# Mutating an antibody Fv against a bacterial DUF4160 domain-containing protein

Target, DUF4160 domain-containing protein: MPTIPDIPGPHRLFFYSFDCNEPKHVHVRRESMTCKFWIEPVTLGYNKGFKANELNRIRNLIFDNLDRIVEAWNEHCGE

Starting Fv: VH: QITLKESGPTLVKPTQTLTLTCTFSGFSLSTLGAIVSWIRQPPGKALEWLALITSSDNKYNNPSLKSRLTVTKDTSKNQVVLTMTNMDPVDTATYYCARADSRYPFTYWGQGTLVTVSS VL: DIQMTQSPSSLSTSVGDRVTITCRASQGILGQVAWYQQKPGKAPKLLIYEASKLASGVASRFSGSGSGTDFTFTISSLQPEDVATYFCQQSNGPIWTFGQGTKLEIK

In silico complex, binder last:
């Protein structure tokens, strides 16, 4: 399962199996809303449905959990 | 504890290639989230962001200068190198290297080095 | 890429006055906006990050606010040591940009 575990709150952070050829990033979903953030630097790549205030909260969530996200990426992609 | 210092030529002729080295201490570019960037400032004018390089070797260049800029790193030497081709007198500026990370923009700056481009 | 248009380009005011400097982004952005102070012959110093957060060791008279396209930097009561040029900067995309700067002087 490509979900990153133990992230607090309602957002699901995950990877697609085909993403490993791209720079490090994470997908974020809540209900029907989804977005993508690049990790280095942390940058919004794509947004569908999230409003700006929630995107800011998601960005802070990514900052607060960056070590876990990078570890999960490396494990997922074999790095 | 964190320091950065720019080194390289201070005088360059038009059309020549500029090579500047940023030597830093107190951190490593292998540290998660570390970013080193180049910024320049013509005398009396605005700051202009040039490029950045990350711990994962991601590189981004200012699009207005993209074909002229190359940034590389040597993590073992704690160095980042900027190469800028086809120098012109309008490129006369103080060149800074600076450190950012995943959350903080440029907290640490080098002292800067003035590069003059003239015949 | 995202352009930051800073205003005013220069400002002259009195000690104790409230100072306001603005930056407008060319498109709606998230809150990755920073403000720097630069004194002549020195490298810039970070004052504000994430639009409104005070950097470590920075005096509380400095503040920032804004969202979307409009961002504001404020000095609540100008002090003599605040004479400098101020720059905004965005880091919302992979290409980072600075505003043109605001030169602040005391009458």

All structures, and all effects on binding, were computed rather than measured. Numbering is sequential along each chain; H: and L: mark heavy- and light-chain residues, and target residues have no prefix.

## Round 1: H:N58→Y + L:W96→F

H:N58 in CDR-H2 hydrogen-bonded to the E40 backbone, and L:W96 in CDR-L3 rested against P41. The double mutant was predicted to bind far worse. It could not be placed reliably on the target, leaving the cause unresolved.

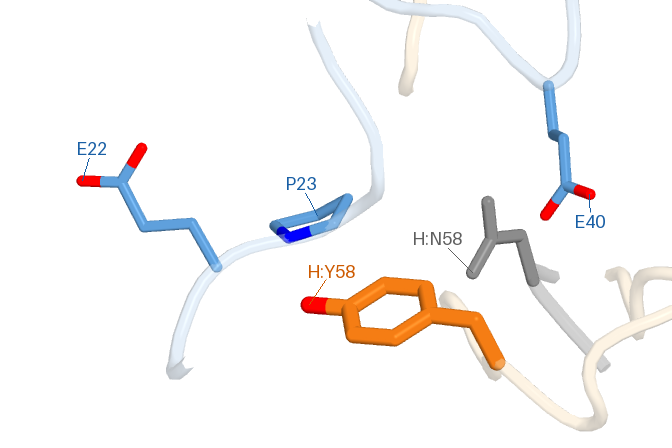
H:N58→Y near E22, P23 and E40, with the old side chain gray, the new one orange and target residues blue. The close-ups each come from a single predicted structure, whose polar contacts are dashed; the description keeps to bonds found in a majority of the models.

## Round 2: H:R103→K

H:R103 in CDR-H3 hydrogen-bonded to N60, lay against F63 and formed a salt bridge with D64. The modelled interaction stayed about level, and arginine was retained. Lysine lost the N60 bond but kept the other contacts, suggesting that a long, positive side chain sufficed here.

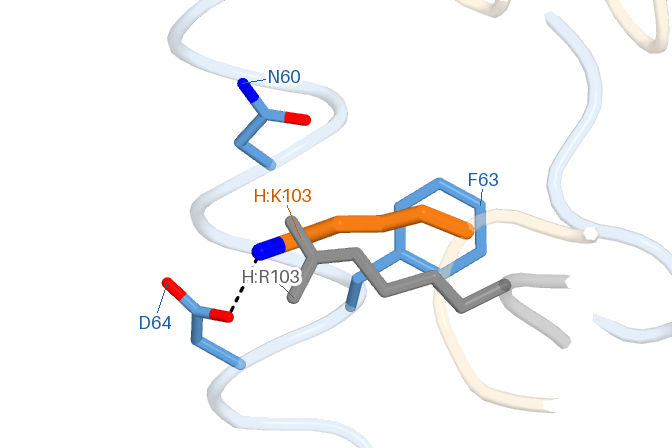
H:R103→K beside N60, F63 and D64.

## Round 3: H:S102→I + L:G31→W

H:S102 in CDR-H3 touched F63, while the backbone of L:G31 in CDR-L1 hydrogen-bonded to N56. This pair badly underperformed the baseline in silico and yielded no dependable pose. Added bulk may have prevented docking, though neither mutation was tested alone.

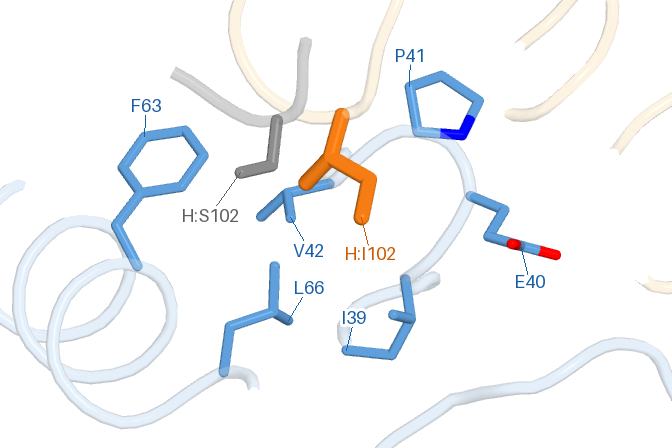
H:S102→I among I39, E40, P41, V42, F63 and L66.

## Round 4: H:L52→M + L:L30→D

H:L52 in CDR-H2 only grazed P41, whereas L:L30 in CDR-L1 nestled against F37, L44, L55 and N56. The modelled interaction got weaker. Methionine reached P41 and L:W96 lost it, while aspartate merely brushed R59. A charge probably suited leucine's largely hydrophobic patch poorly.

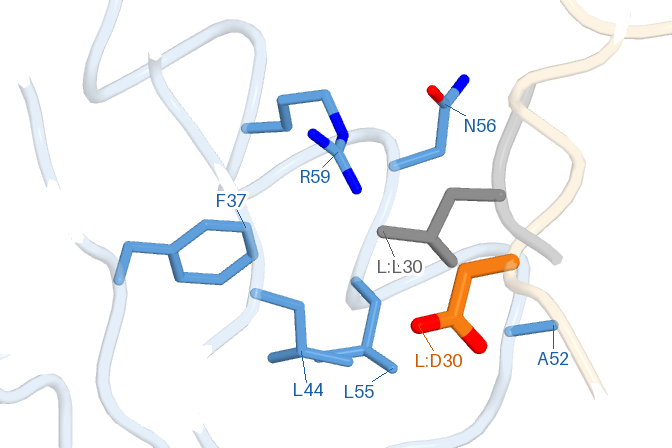
L:L30→D with F37, L44, L55, N56 and R59.

## Round 5: H:S55→K + H:Y60→K

In CDR-H2, H:S55 hydrogen-bonded to E40 and H:Y60 leaned on P41. The variant was expected to be a weaker binder. Neither lysine held a steady contact, despite the nearby acidic E40. New hydrogen bonds elsewhere, to the I39 and V42 backbones, apparently did not compensate.

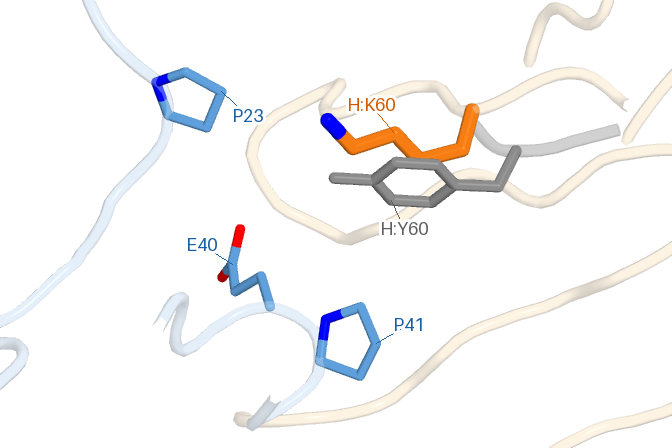
H:Y60→K near P23, E40 and P41.

## Round 6: H:L32→I

H:L32 in CDR-H1 sat against helical residues L66, D67 and V70. Isoleucine outperformed it in silico and entered the baseline. It touched L66 and V70 and added no partner, so the contacts did not explain the gain.

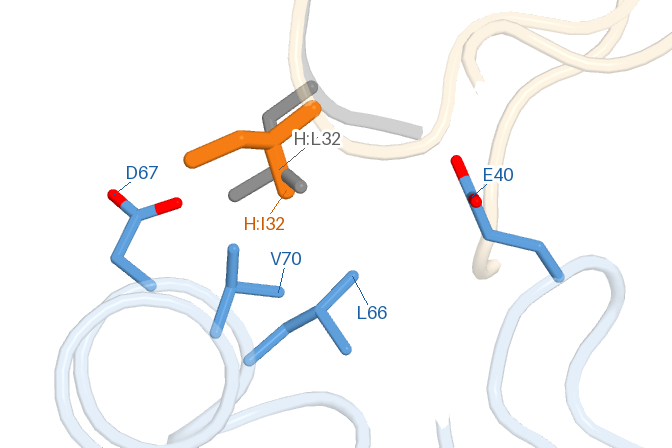
H:L32→I with E40, L66, D67 and V70.

## Round 7: H:A100→S + H:P105→G

Neither CDR-H3 residue had a steady target contact. The mutant was predicted to bind better and became the baseline. The replacements made no steady contact either, but H:T54 gained a hydrogen bond to E40. The benefit may have been indirect, through altered loop shape or flexibility.

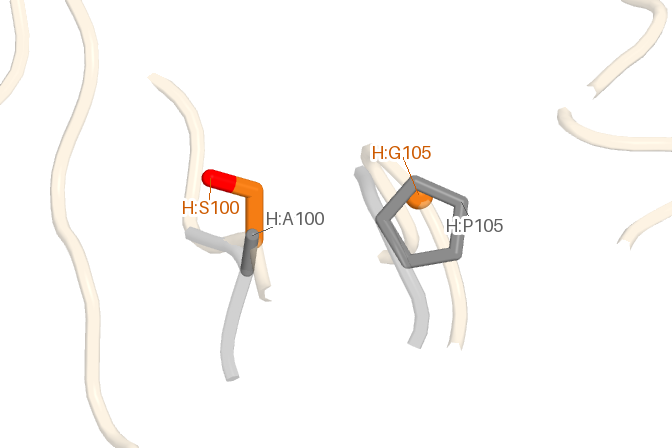
H:A100→S + H:P105→G, with no target residue close enough to draw.

## Round 8: H:D101→F + H:S102→L

In CDR-H3, H:D101 had no regular target partner, while H:S102 touched F63 and by now hydrogen-bonded to the V42 backbone. The modelled interaction got stronger, and both mutations were carried forward. Leucine met F63 and L66, phenylalanine made no lasting contact, and L:E50 gained a salt bridge to R59. Better hydrophobic coverage of the helix plausibly helped, although leucine's share was not isolated.

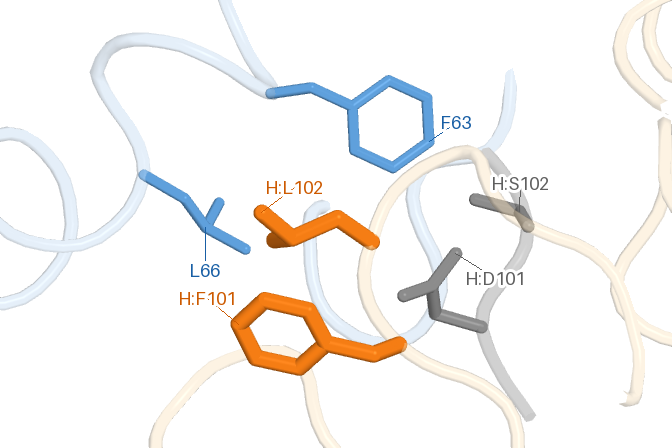
H:D101→F + H:S102→L near F63 and L66, with the old binder overlaid on the new pose.

## Round 9: H:R103→K + L:L30→I

H:R103 engaged F63, D64 and both the side chain and backbone of N60; L:L30 touched F37, L55 and N56. Together the mutations underperformed in silico. Lysine lost its hold on N60, and isoleucine traded N56 for R59. Since lysine had been tolerated earlier, either isoleucine fitted less well or N60 mattered more in this baseline.

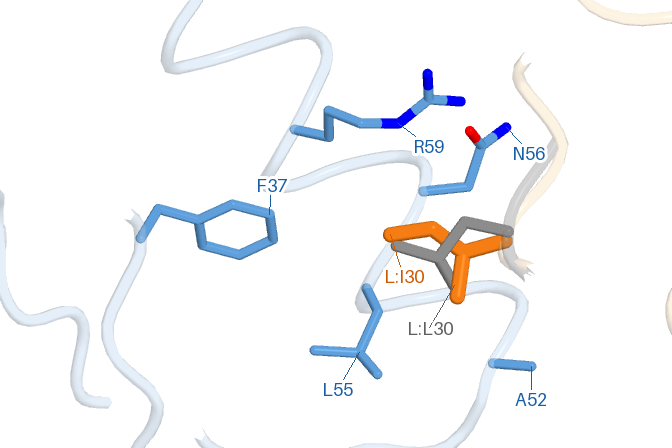
L:L30→I with F37, A52, L55, N56 and R59.

## Round 10: H:A34→I + H:S56→Y + L:I29→V + L:G31→D

H:S56 in CDR-H2 hydrogen-bonded to E40, and the L:G31 backbone to N56. H:A34 in CDR-H1 and L:I29 in CDR-L1 lacked steady target contacts. Expected to be a stronger binder, this mutant became the baseline.

Tyrosine spread across K24, E40 and V70, kept the backbone bond to E40 and added a hydrogen bond to N74. Aspartate touched N56 and replaced L:E50 as the salt-bridge partner of R59. The other two positions still made no steady contact, so aromatic reach and charge pairing seemed the likeliest contributors.

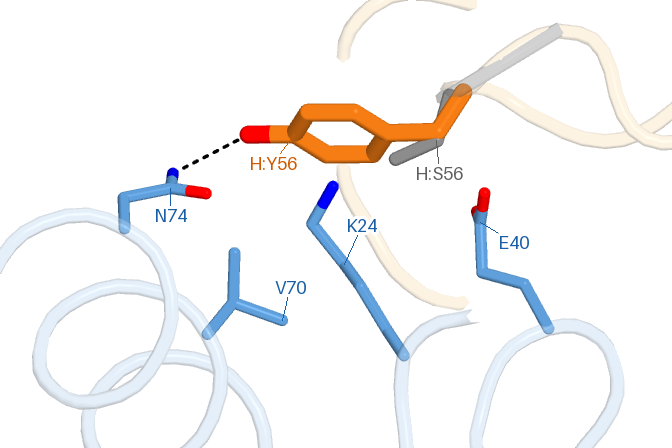
H:S56→Y with K24, E40, V70 and N74.

## Round 11: H:I35→Y + H:T54→A

H:I35 in CDR-H1 touched P41, and H:T54 in CDR-H2 lay against E40 and hydrogen-bonded to it. The modelled interaction became much weaker. Tyrosine contacted E40 and P41, while alanine stayed against E40 without the hydrogen bond. Crowding at this loop, the missing threonine hydroxyl, or both could have been responsible.

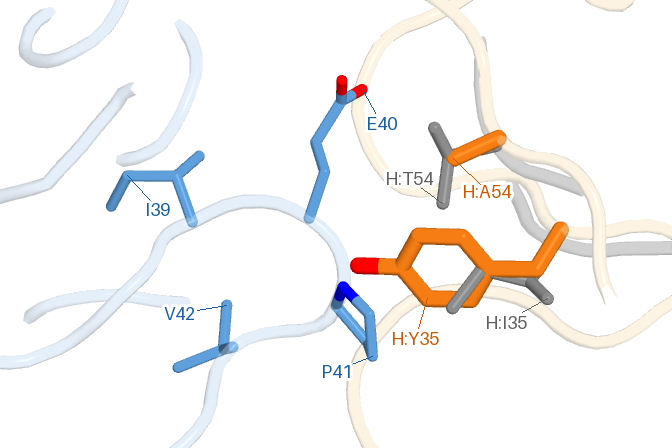
H:I35→Y + H:T54→A beside I39, E40, P41 and V42.

## Round 12: H:Y56→S + L:D31→L

H:Y56 spanned K24, E40, V70 and N74, while L:D31 touched N56 and paired with R59. The result was predicted to bind worse. Serine bonded only to E40, and leucine kept N56 without the salt bridge. Both losses may have counted, consistent with round 10.

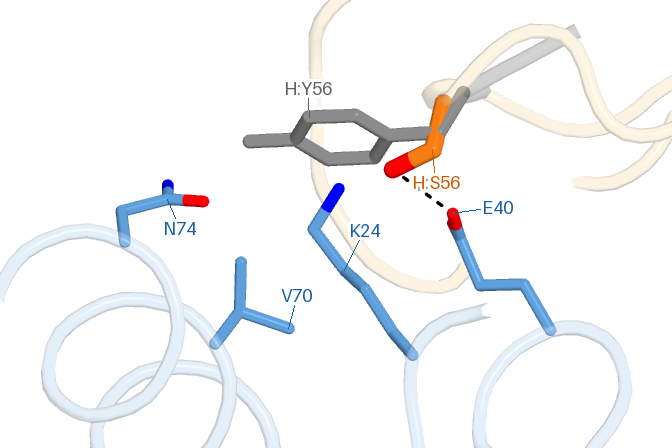
H:Y56→S with K24, E40, V70 and N74.

## Round 13: H:Y56→H + L:Q32→Y

H:Y56 linked the E40 loop to helical V70 and N74, and L:Q32 in CDR-L1 rested on R59. In silico, the pair underperformed by a wide margin. Histidine engaged only E40, while L:Y32 still touched R59. The smaller ring's shorter reach may have hurt, but a penalty from L:Y32 could not be excluded.

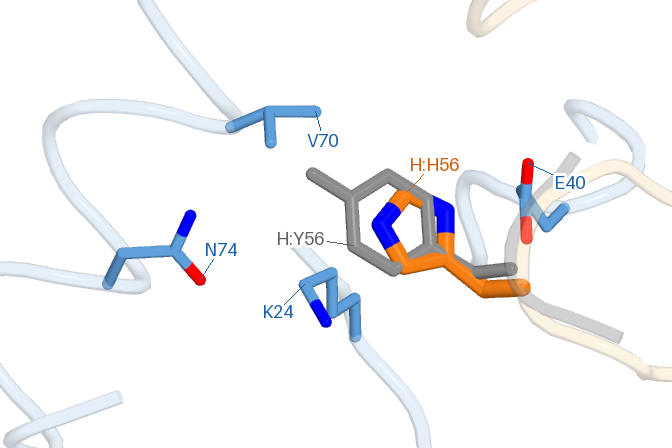
H:Y56→H with K24, E40, V70 and N74.

## Round 14: H:R103→I

H:R103 held N60, F63 and D64 along the target helix. This single mutant was expected to be a far weaker binder, and no reliable pose emerged. Unlike arginine or lysine, the short, uncharged isoleucine could not form a salt bridge with D64, a likely reason for the drop.

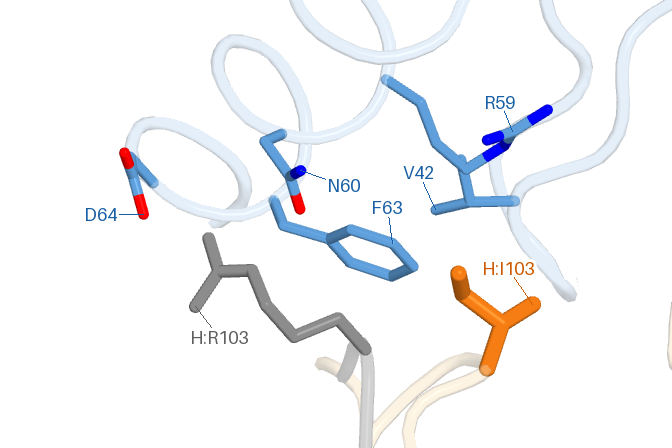
H:R103→I overlaid on the earlier design's pose, near N60, F63 and D64.

## Round 15: L:D31→H

L:D31 lay against N56 and formed a salt bridge with R59. With histidine, the modelled interaction got far weaker. The N56 contact survived, but the salt bridge vanished, as did some heavy-chain contacts with E40 and D67. This isolated change suggested that a negative charge was valuable opposite R59.

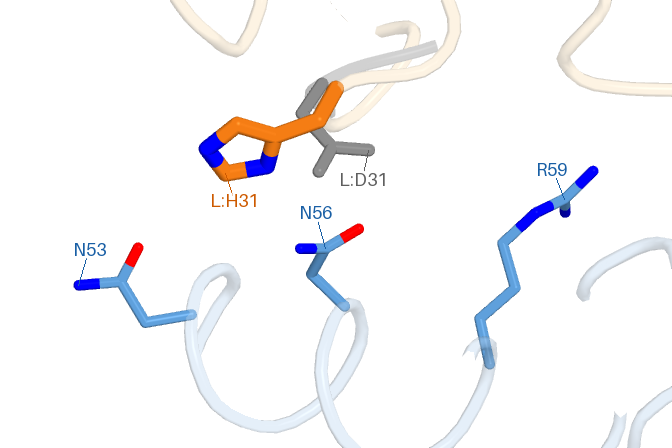
L:D31→H with N53, N56 and R59.

## The final design

The best design, from round 10, carried H:L32→I + H:A34→I + H:S56→Y + H:A100→S + H:D101→F + H:S102→L + H:P105→G + L:I29→V + L:G31→D. It was predicted to bind far better than the start, with a confidently modelled interface.

Final Fv: VH: QITLKESGPTLVKPTQTLTLTCTFSGFSLSTIGIIVSWIRQPPGKALEWLALITSYDNKYNNPSLKSRLTVTKDTSKNQVVLTMTNMDPVDTATYYCARSFLRYGFTYWGQGTLVTVSS VL: DIQMTQSPSSLSTSVGDRVTITCRASQGVLDQVAWYQQKPGKAPKLLIYEASKLASGVASRFSGSGSGTDFTFTISSLQPEDVATYFCQQSNGPIWTFGQGTKLEIK

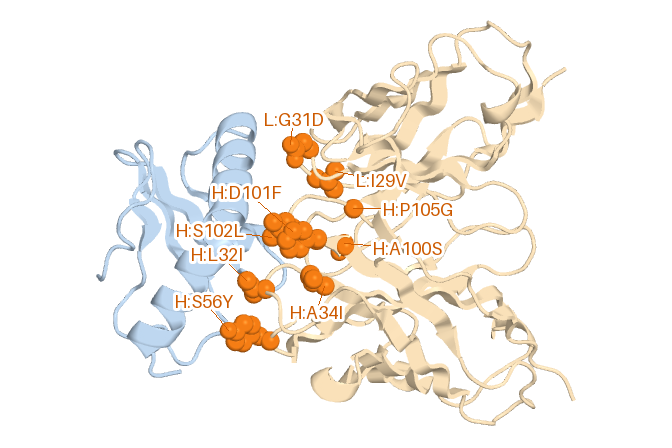
The whole final complex, with the target pale blue, the binder pale orange and side chains that differ from the start as orange spheres.

## What this target wants

Along the target's helices, the predictions favored complementary charges: a long, positive side chain at H:103 facing D64, and aspartate at L:31 facing R59. Beside these they favored aliphatic residues, with H:I32 against L66 and V70, H:L102 against F63, and L:L30 against A52 and L55.

At the E40–P41 loop, they favored small hydrogen-bonding residues at H:54, H:55 and H:58, with H:I35 and H:Y60 covering the proline and H:Y56 reaching across to V70 and N74. These loop preferences rested on combined mutations, as did those at H:102 and L:30.

The clearest things to avoid were isoleucine at H:103 and histidine at L:31. Less directly, the predictions also disfavored a negative charge at L:30, and lysines or extra bulk in place of the close contacts at H:35, H:55, H:58 and H:60.